Shaping a minibinder against Peptidase E

We begin with a 65-residue minibinder that rests two helices, and a loop leading into one of them, against Peptidase E.

The target sequence: MGKIIAIGGGELKDLDTFSIDSEIVKLTGKKNPKALFIPTASSDAEGYCETFRQIYGDKLGCNIDVLKLVNETPSKEEIKGKILGSDLIYVGGGNTKTMLEIWKKYGVDKLLSQAYEKGIVLSGLSAGAICWFKYGCSDSPRFNDPKDKSVIRINGLGIVNLTLSPHHIREEYRDQGLVKIMKTTPGVGIGLDDNCALEIVDGTYRFIRSKENVGAKKVFYKNDKPICNKVEAGNDFFPINNLIKKNN

The starting design: MREFYPNLTDEQLAWMERAERRVAEALEAGEDPVSVLRGDDGSRDAAEAQVQQIRRIMRRRRRRR

Every structure and outcome here is a model's prediction, and experiments might show something different.

The binder's first helix lies along target Val70, Asn71 and Ile102, while its third covers target Gly47 and Tyr48. In the loop, binder Asp40 forms salt bridges with target Arg142 and Arg170, and binder Asp41 with target Arg174. Each step makes substitutions in the running best, which for now is this design.

What happens to affinity when D40R/A49R is introduced? Predicted affinity falls sharply, and no reliable pose emerges. Binder position 40 now brings positive charge toward the target's arginines, and position 49 brings bulk where alanine lay against target Gly47 and Tyr48. Either could be responsible.

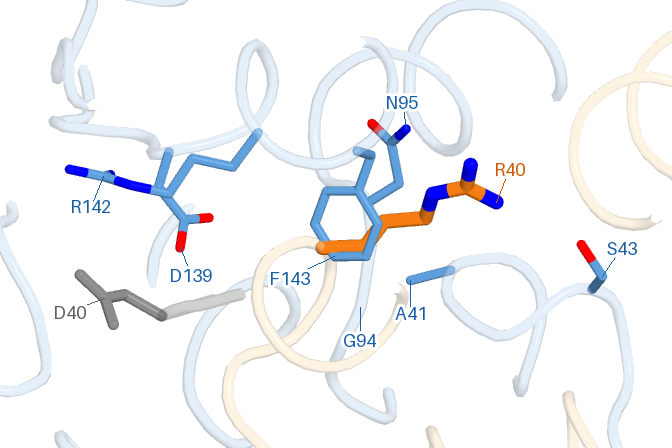
D40R, laid onto the earlier pose near target Asp139 and Arg142, with the old side chain gray, the new orange and target residues blue. Here and below, any dashes link polar atoms that lie close in one sampled model; the text counts only contacts that most of the models share.

Would passing over E11I/D40K mean missing a better binder? No, modelled binding declines steeply, leaving the placement uncertain. Isoleucine cannot keep binder Glu11's salt bridge to target Lys105, and a positive residue at binder position 40 may again be repelled by target Arg142 and Arg170.

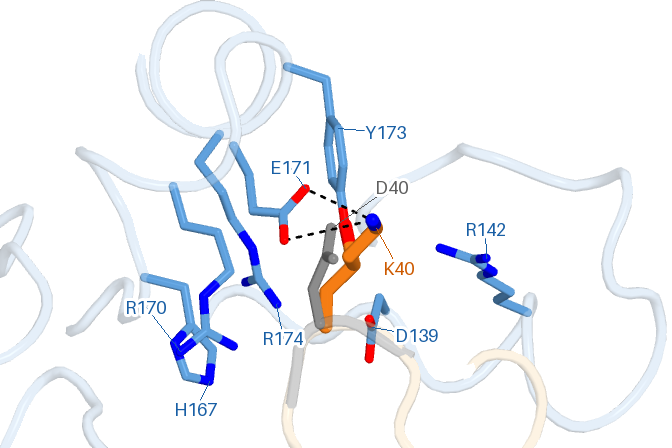
D40K near target Arg142, Arg170 and Arg174.

Is L8F/D45N likely to harm binding? Yes, it is predicted to, and the binder finds no settled position. Binder Leu8 had rested on target Asn71 and Glu72, and binder Asp45 had hydrogen-bonded to the backbone of target Lys13. We cannot tell which change matters.

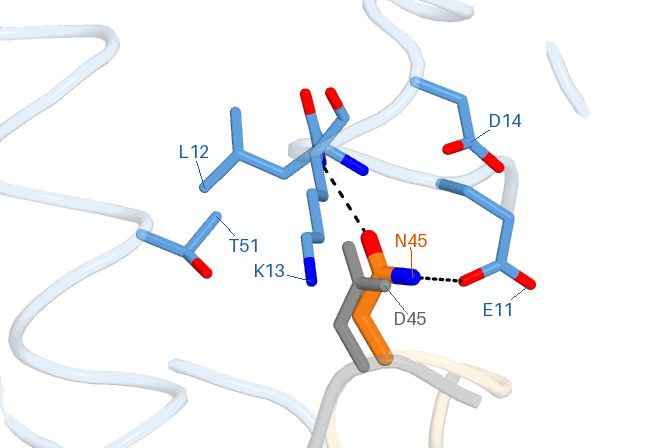
D45N beside target Glu11, Leu12 and Lys13.

Suppose a colleague says L8K/D41T binds more poorly than the running best. Does the prediction agree? It does, though it offers no dependable pose. Binder Asp41 had hydrogen-bonded to target Thr96 and Ser138 while pairing with target Arg174. Neutral, branched threonine probably fits that network badly, although the lysine may contribute.

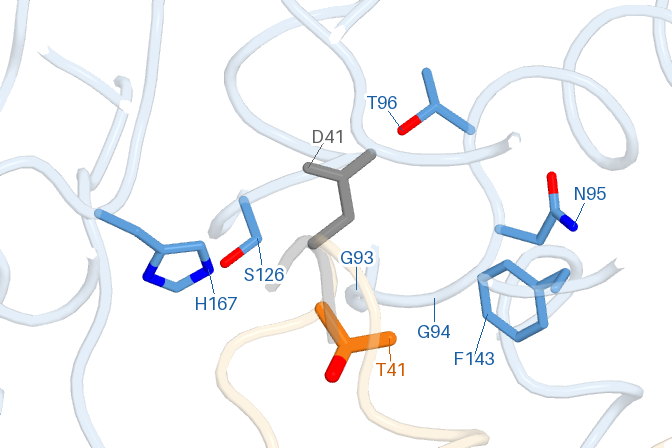
D41T among target Gly94, Thr96 and Ser126.

Does L8F/S43E retain, exceed or fall short of the running best's binding? It falls short in the prediction, with an unresolved pose. Binder Ser43 only grazed target Gly10, Glu11 and Tyr48, and glutamate may be too long there. But L8F has now appeared in two losing pairs, so it is also suspect.

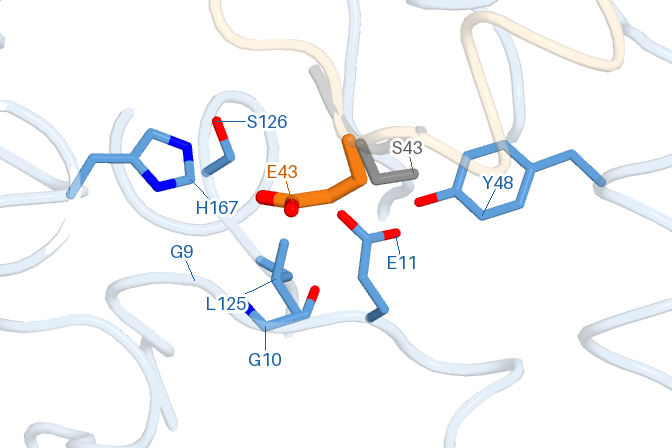
S43E near target Gly10, Glu11 and Tyr48.

After R38K/Q50A, does the binder attach better? No, it is expected to attach less well, and its placement is doubtful. Binder Arg38 had paired with target Glu11, and binder Gln50 had leaned on target Ser42 and hydrogen-bonded to target Ser43. Lysine keeps the charge, whereas alanine may leave a gap.

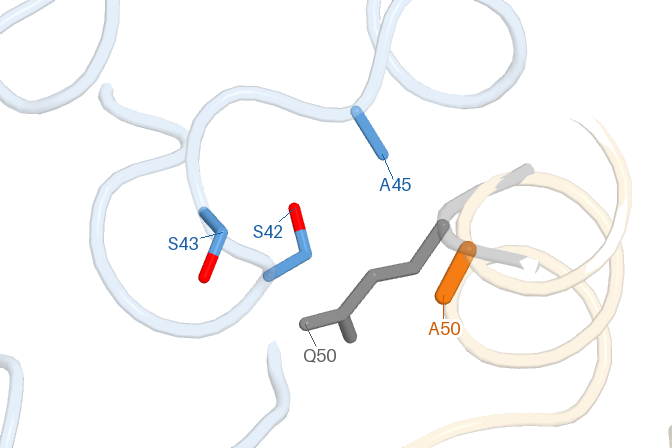
Q50A beside target Ser42, Ser43 and Ala45.

What does D40G/Q50M do to affinity? Predicted affinity rises, and this becomes the running best. Binder Gly40 gives up the salt bridges but keeps a backbone hydrogen bond to target Asp139, while binder Met50 still rests on target Ser42 without glutamine's hydrogen bond. The pose shifts: binder Leu8 leaves target Asn71 and Glu72, and binder Asn7 bonds to the backbone of target Leu69 and Glu72. Those salt bridges prove dispensable, and perhaps glycine's flexibility lets the binder settle better.

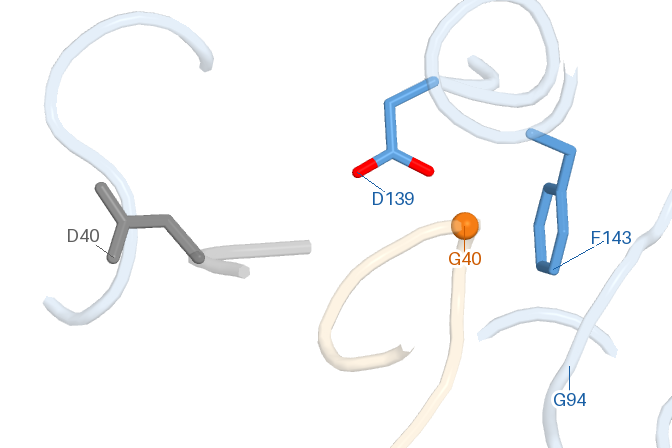
D40G, with the old binder laid onto the new pose, near target Gly94, Asp139 and Phe143.

If we skipped G42M/Q52E, would we miss a better binder? Yes, it is computed to bind better, and both substitutions carry forward. Binder Gly42 had backbone hydrogen bonds to target Ser126 and His167; methionine instead lies against target Gly94, its backbone bonding to target Arg170. Binder position 52 hardly meets the target either way, so the added packing is the likelier cause.

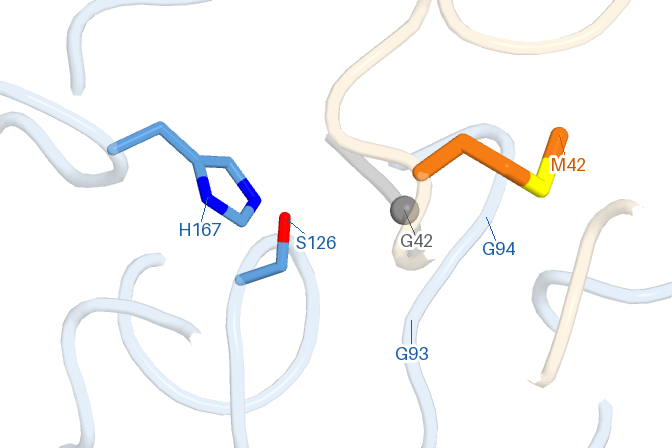
G42M among target Gly93, Gly94, Ser126 and His167.

Should we expect R22L/M42W to hurt? Yes, predicted binding weakens. Tryptophan touches more of the target, including its Ser42, Asn95 and Phe143, but leucine loses binder Arg22's hydrogen bond to the backbone of target Asn144. That loss may outweigh the extra contact, or the ring may fit awkwardly.

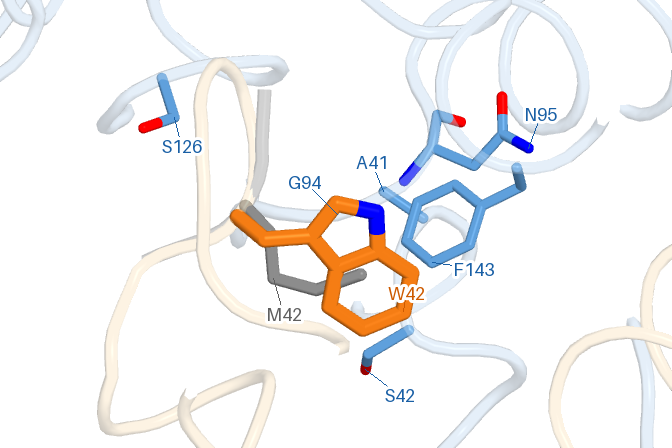
M42W against target Gly94, Asn95 and Phe143.

Is it true that R22M/R44M binds more poorly than the running best? By the prediction, yes. Binder Met44 preserves arginine's contacts with target Glu11. Binder Met22, however, loses both the bond to target Asn144 and the packing on target Pro146, which points toward position 22.

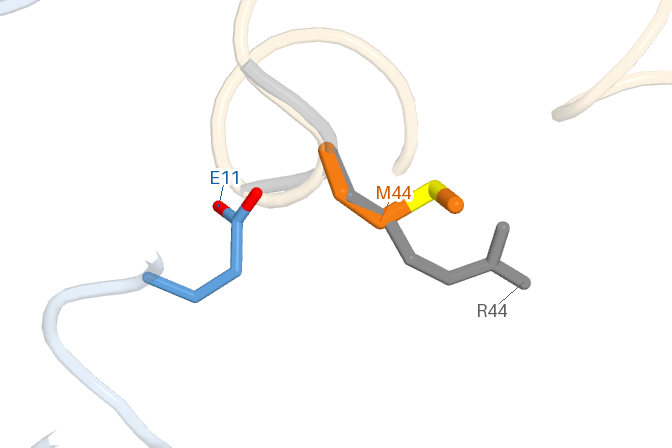
R44M beside target Glu11.

Does Q12K/M16L match, beat or trail the running best? It trails far behind in computed binding, without a trustworthy pose. Binder Gln12 had touched target Thr98 and hydrogen-bonded to target Glu101, while binder Met16 made little contact. Lysine might seem suited to a nearby glutamate, so these contacts do not explain the drop.

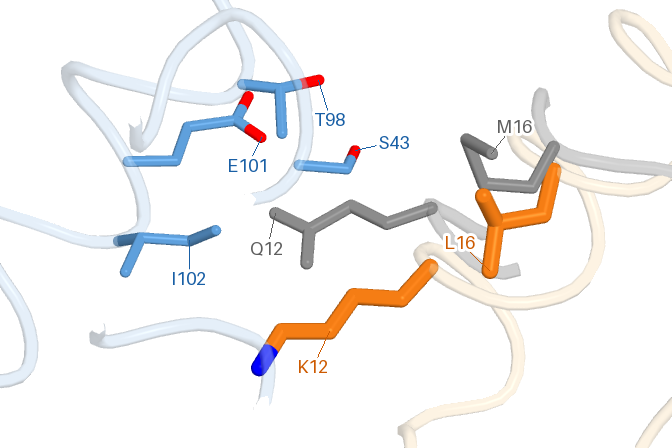
Q12K/M16L, laid onto the earlier pose, near target Ser43, Thr98 and Glu101.

Does the binder hold on better after M42K/D45Y? No, its modelled hold is weaker. Binder Asp45 had hydrogen-bonded to the backbone of target Leu12 and Lys13, a role that suits a small carboxylate; tyrosine bonds to target Thr51 instead. Binder Lys42 puts a charged side chain against target Gly93, Gly94 and Phe143, which may also cost something.

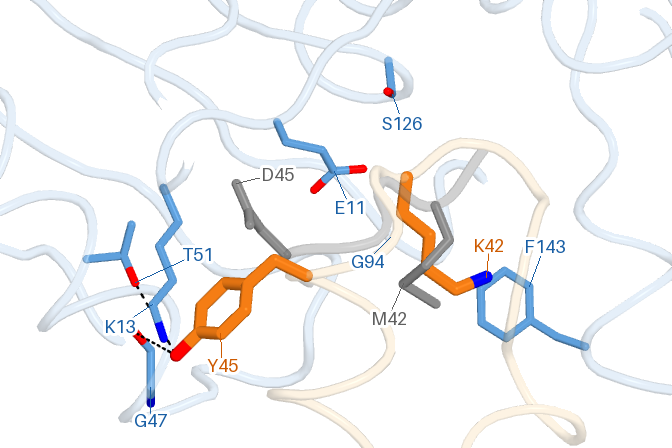
M42K/D45Y near target Lys13, Thr51, Gly94 and Phe143.

Which way does affinity move with F4Y/W15E? It is predicted to rise, giving a new running best. Binder Trp15 had lain on target Asn95 and Phe143; glutamate hydrogen-bonds to that asparagine and touches target Phe143 and Asn144. A polar side chain may suit these amides better, while binder position 4 still only brushes target Asn71.

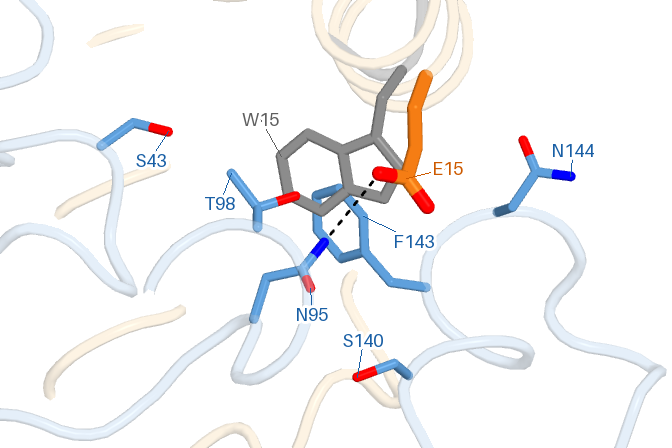
W15E among target Asn95, Phe143 and Asn144.

Would leaving out R22G/D45F cost us a better binder? No, computed binding declines. Glycine gives up binder Arg22's grip on target Pro146 and the backbone of target Phe143. Phenylalanine reaches target Gly47 and Thr51 but cannot make aspartate's bonds to the backbone of target Leu12 and Lys13. Both losses plausibly count.

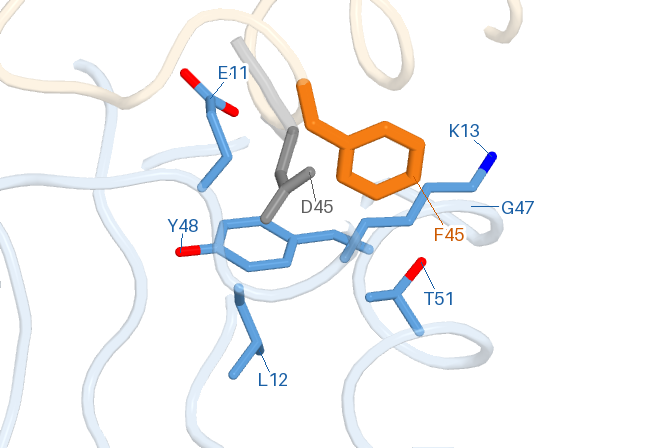
D45F near target Lys13, Gly47 and Thr51.

Is R38E/S43D likely to be harmful? No, it is predicted to help, and it becomes the running best. Binder Arg38 had pressed against target Arg142, whereas glutamate scarcely touches it, so relief of repulsion is a reasonable guess. Binder Met16 also gains contact with target Phe143. Binder Asp43 sits near the like-charged target Glu11, which offers no obvious benefit.

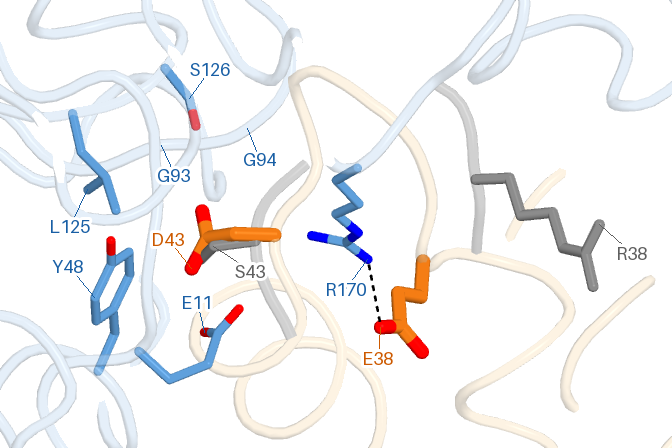
R38E/S43D with target Glu11, Tyr48 and Arg170.

Someone suggests that M42Y/A46V weakens binding. Does it? Yes, and by a wide margin in the prediction. Binder Met42 had nestled against target Gly94, Asn95 and Phe143; tyrosine loses the latter two. Valine stays on target Tyr48, but binder Arg44 loses its hold on target Glu11. Extra bulk at either site may displace the loop.

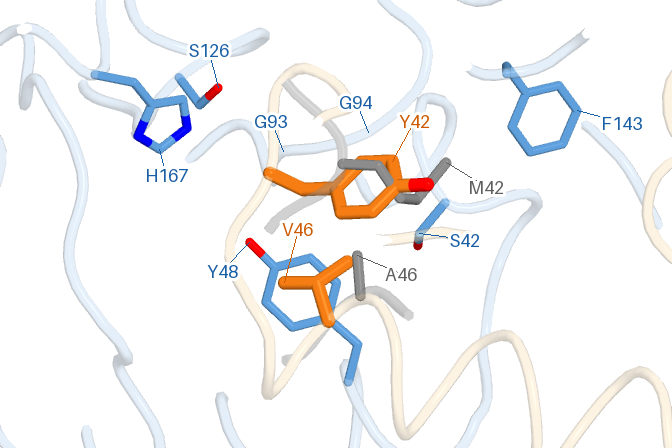
M42Y/A46V near target Tyr48, Gly94 and Phe143.

Does A19P/A46G keep, surpass or fall below the running best's affinity? Its predicted affinity falls far below. Proline still touches target Phe143, while glycine nearly loses alanine's contact with target Tyr48. Both substitutions sit in binder helices, which proline and glycine tend to destabilize, so the fold may suffer too.

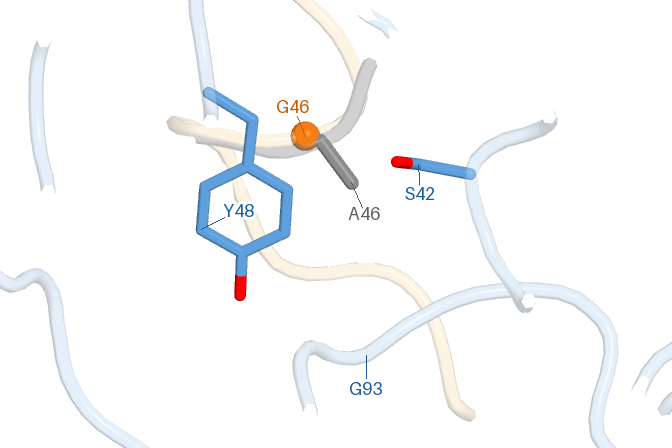
A46G beside target Ser42, Tyr48 and Gly93.

With E38Y/A49S, does the binder attach better than before? No, it is modelled to attach about as well, so the running best stays. Binder Tyr38 leans on target Arg170, which glutamate only grazed, and binder Ser49 keeps alanine's packing while adding a hydrogen bond to the backbone of target Tyr48. New contacts need not bring a net gain.

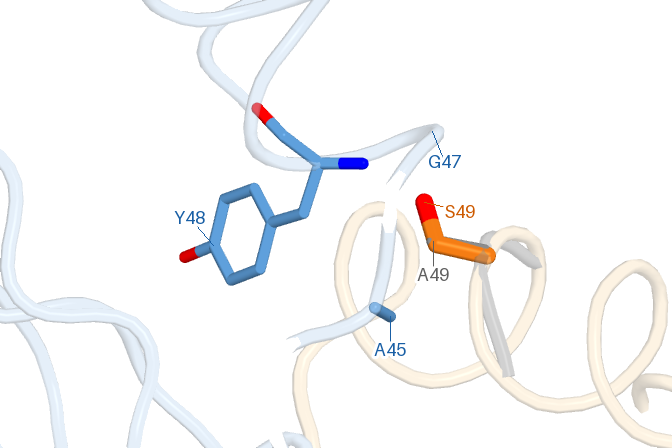
A49S beside target Ala45, Gly47 and Tyr48.

The overall best carries D40G/Q50M, G42M/Q52E, F4Y/W15E and R38E/S43D. It is predicted to bind far better than the start, with a confidently modelled interface.

Its sequence: MREYYPNLTDEQLAEMERAERRVAEALEAGEDPVSVLEGGDMDRDAAEAMVEQIRRIMRRRRRRR

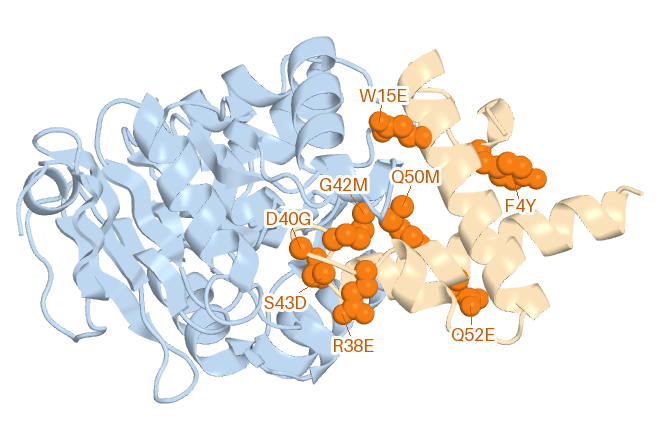
The final complex, with the target pale blue, the binder pale orange and side chains that differ from the start as orange spheres.

So what does this target want? The predictions favor a binder loop anchored by Asp41, which bonds to target Thr96, Ser138 and Arg174, with glycine before it and a flexible methionine after. They favor surrounding target Phe143 with binder Met16, Ala19, Met42 and Met50, edged by polar Glu15 and by Arg22, which reaches the target's backbone. In the binder's third helix, they favor Asp45 against the backbone of target Leu12 and Lys13, and small side chains over target Tyr48: alanine at 46, alanine or serine at 49. Binder Asn7 and Gln12 supply amides for hydrogen bonds around target Glu72 and Glu101, respectively.

They disfavor, in the binder, positive charge at 40 and perhaps 38, rings or lysine at 42, replacing Arg22, Asp41 or Asp45, and proline or glycine in the contacting helices. Because the substitutions came in pairs, each preference for a single position remains an inference.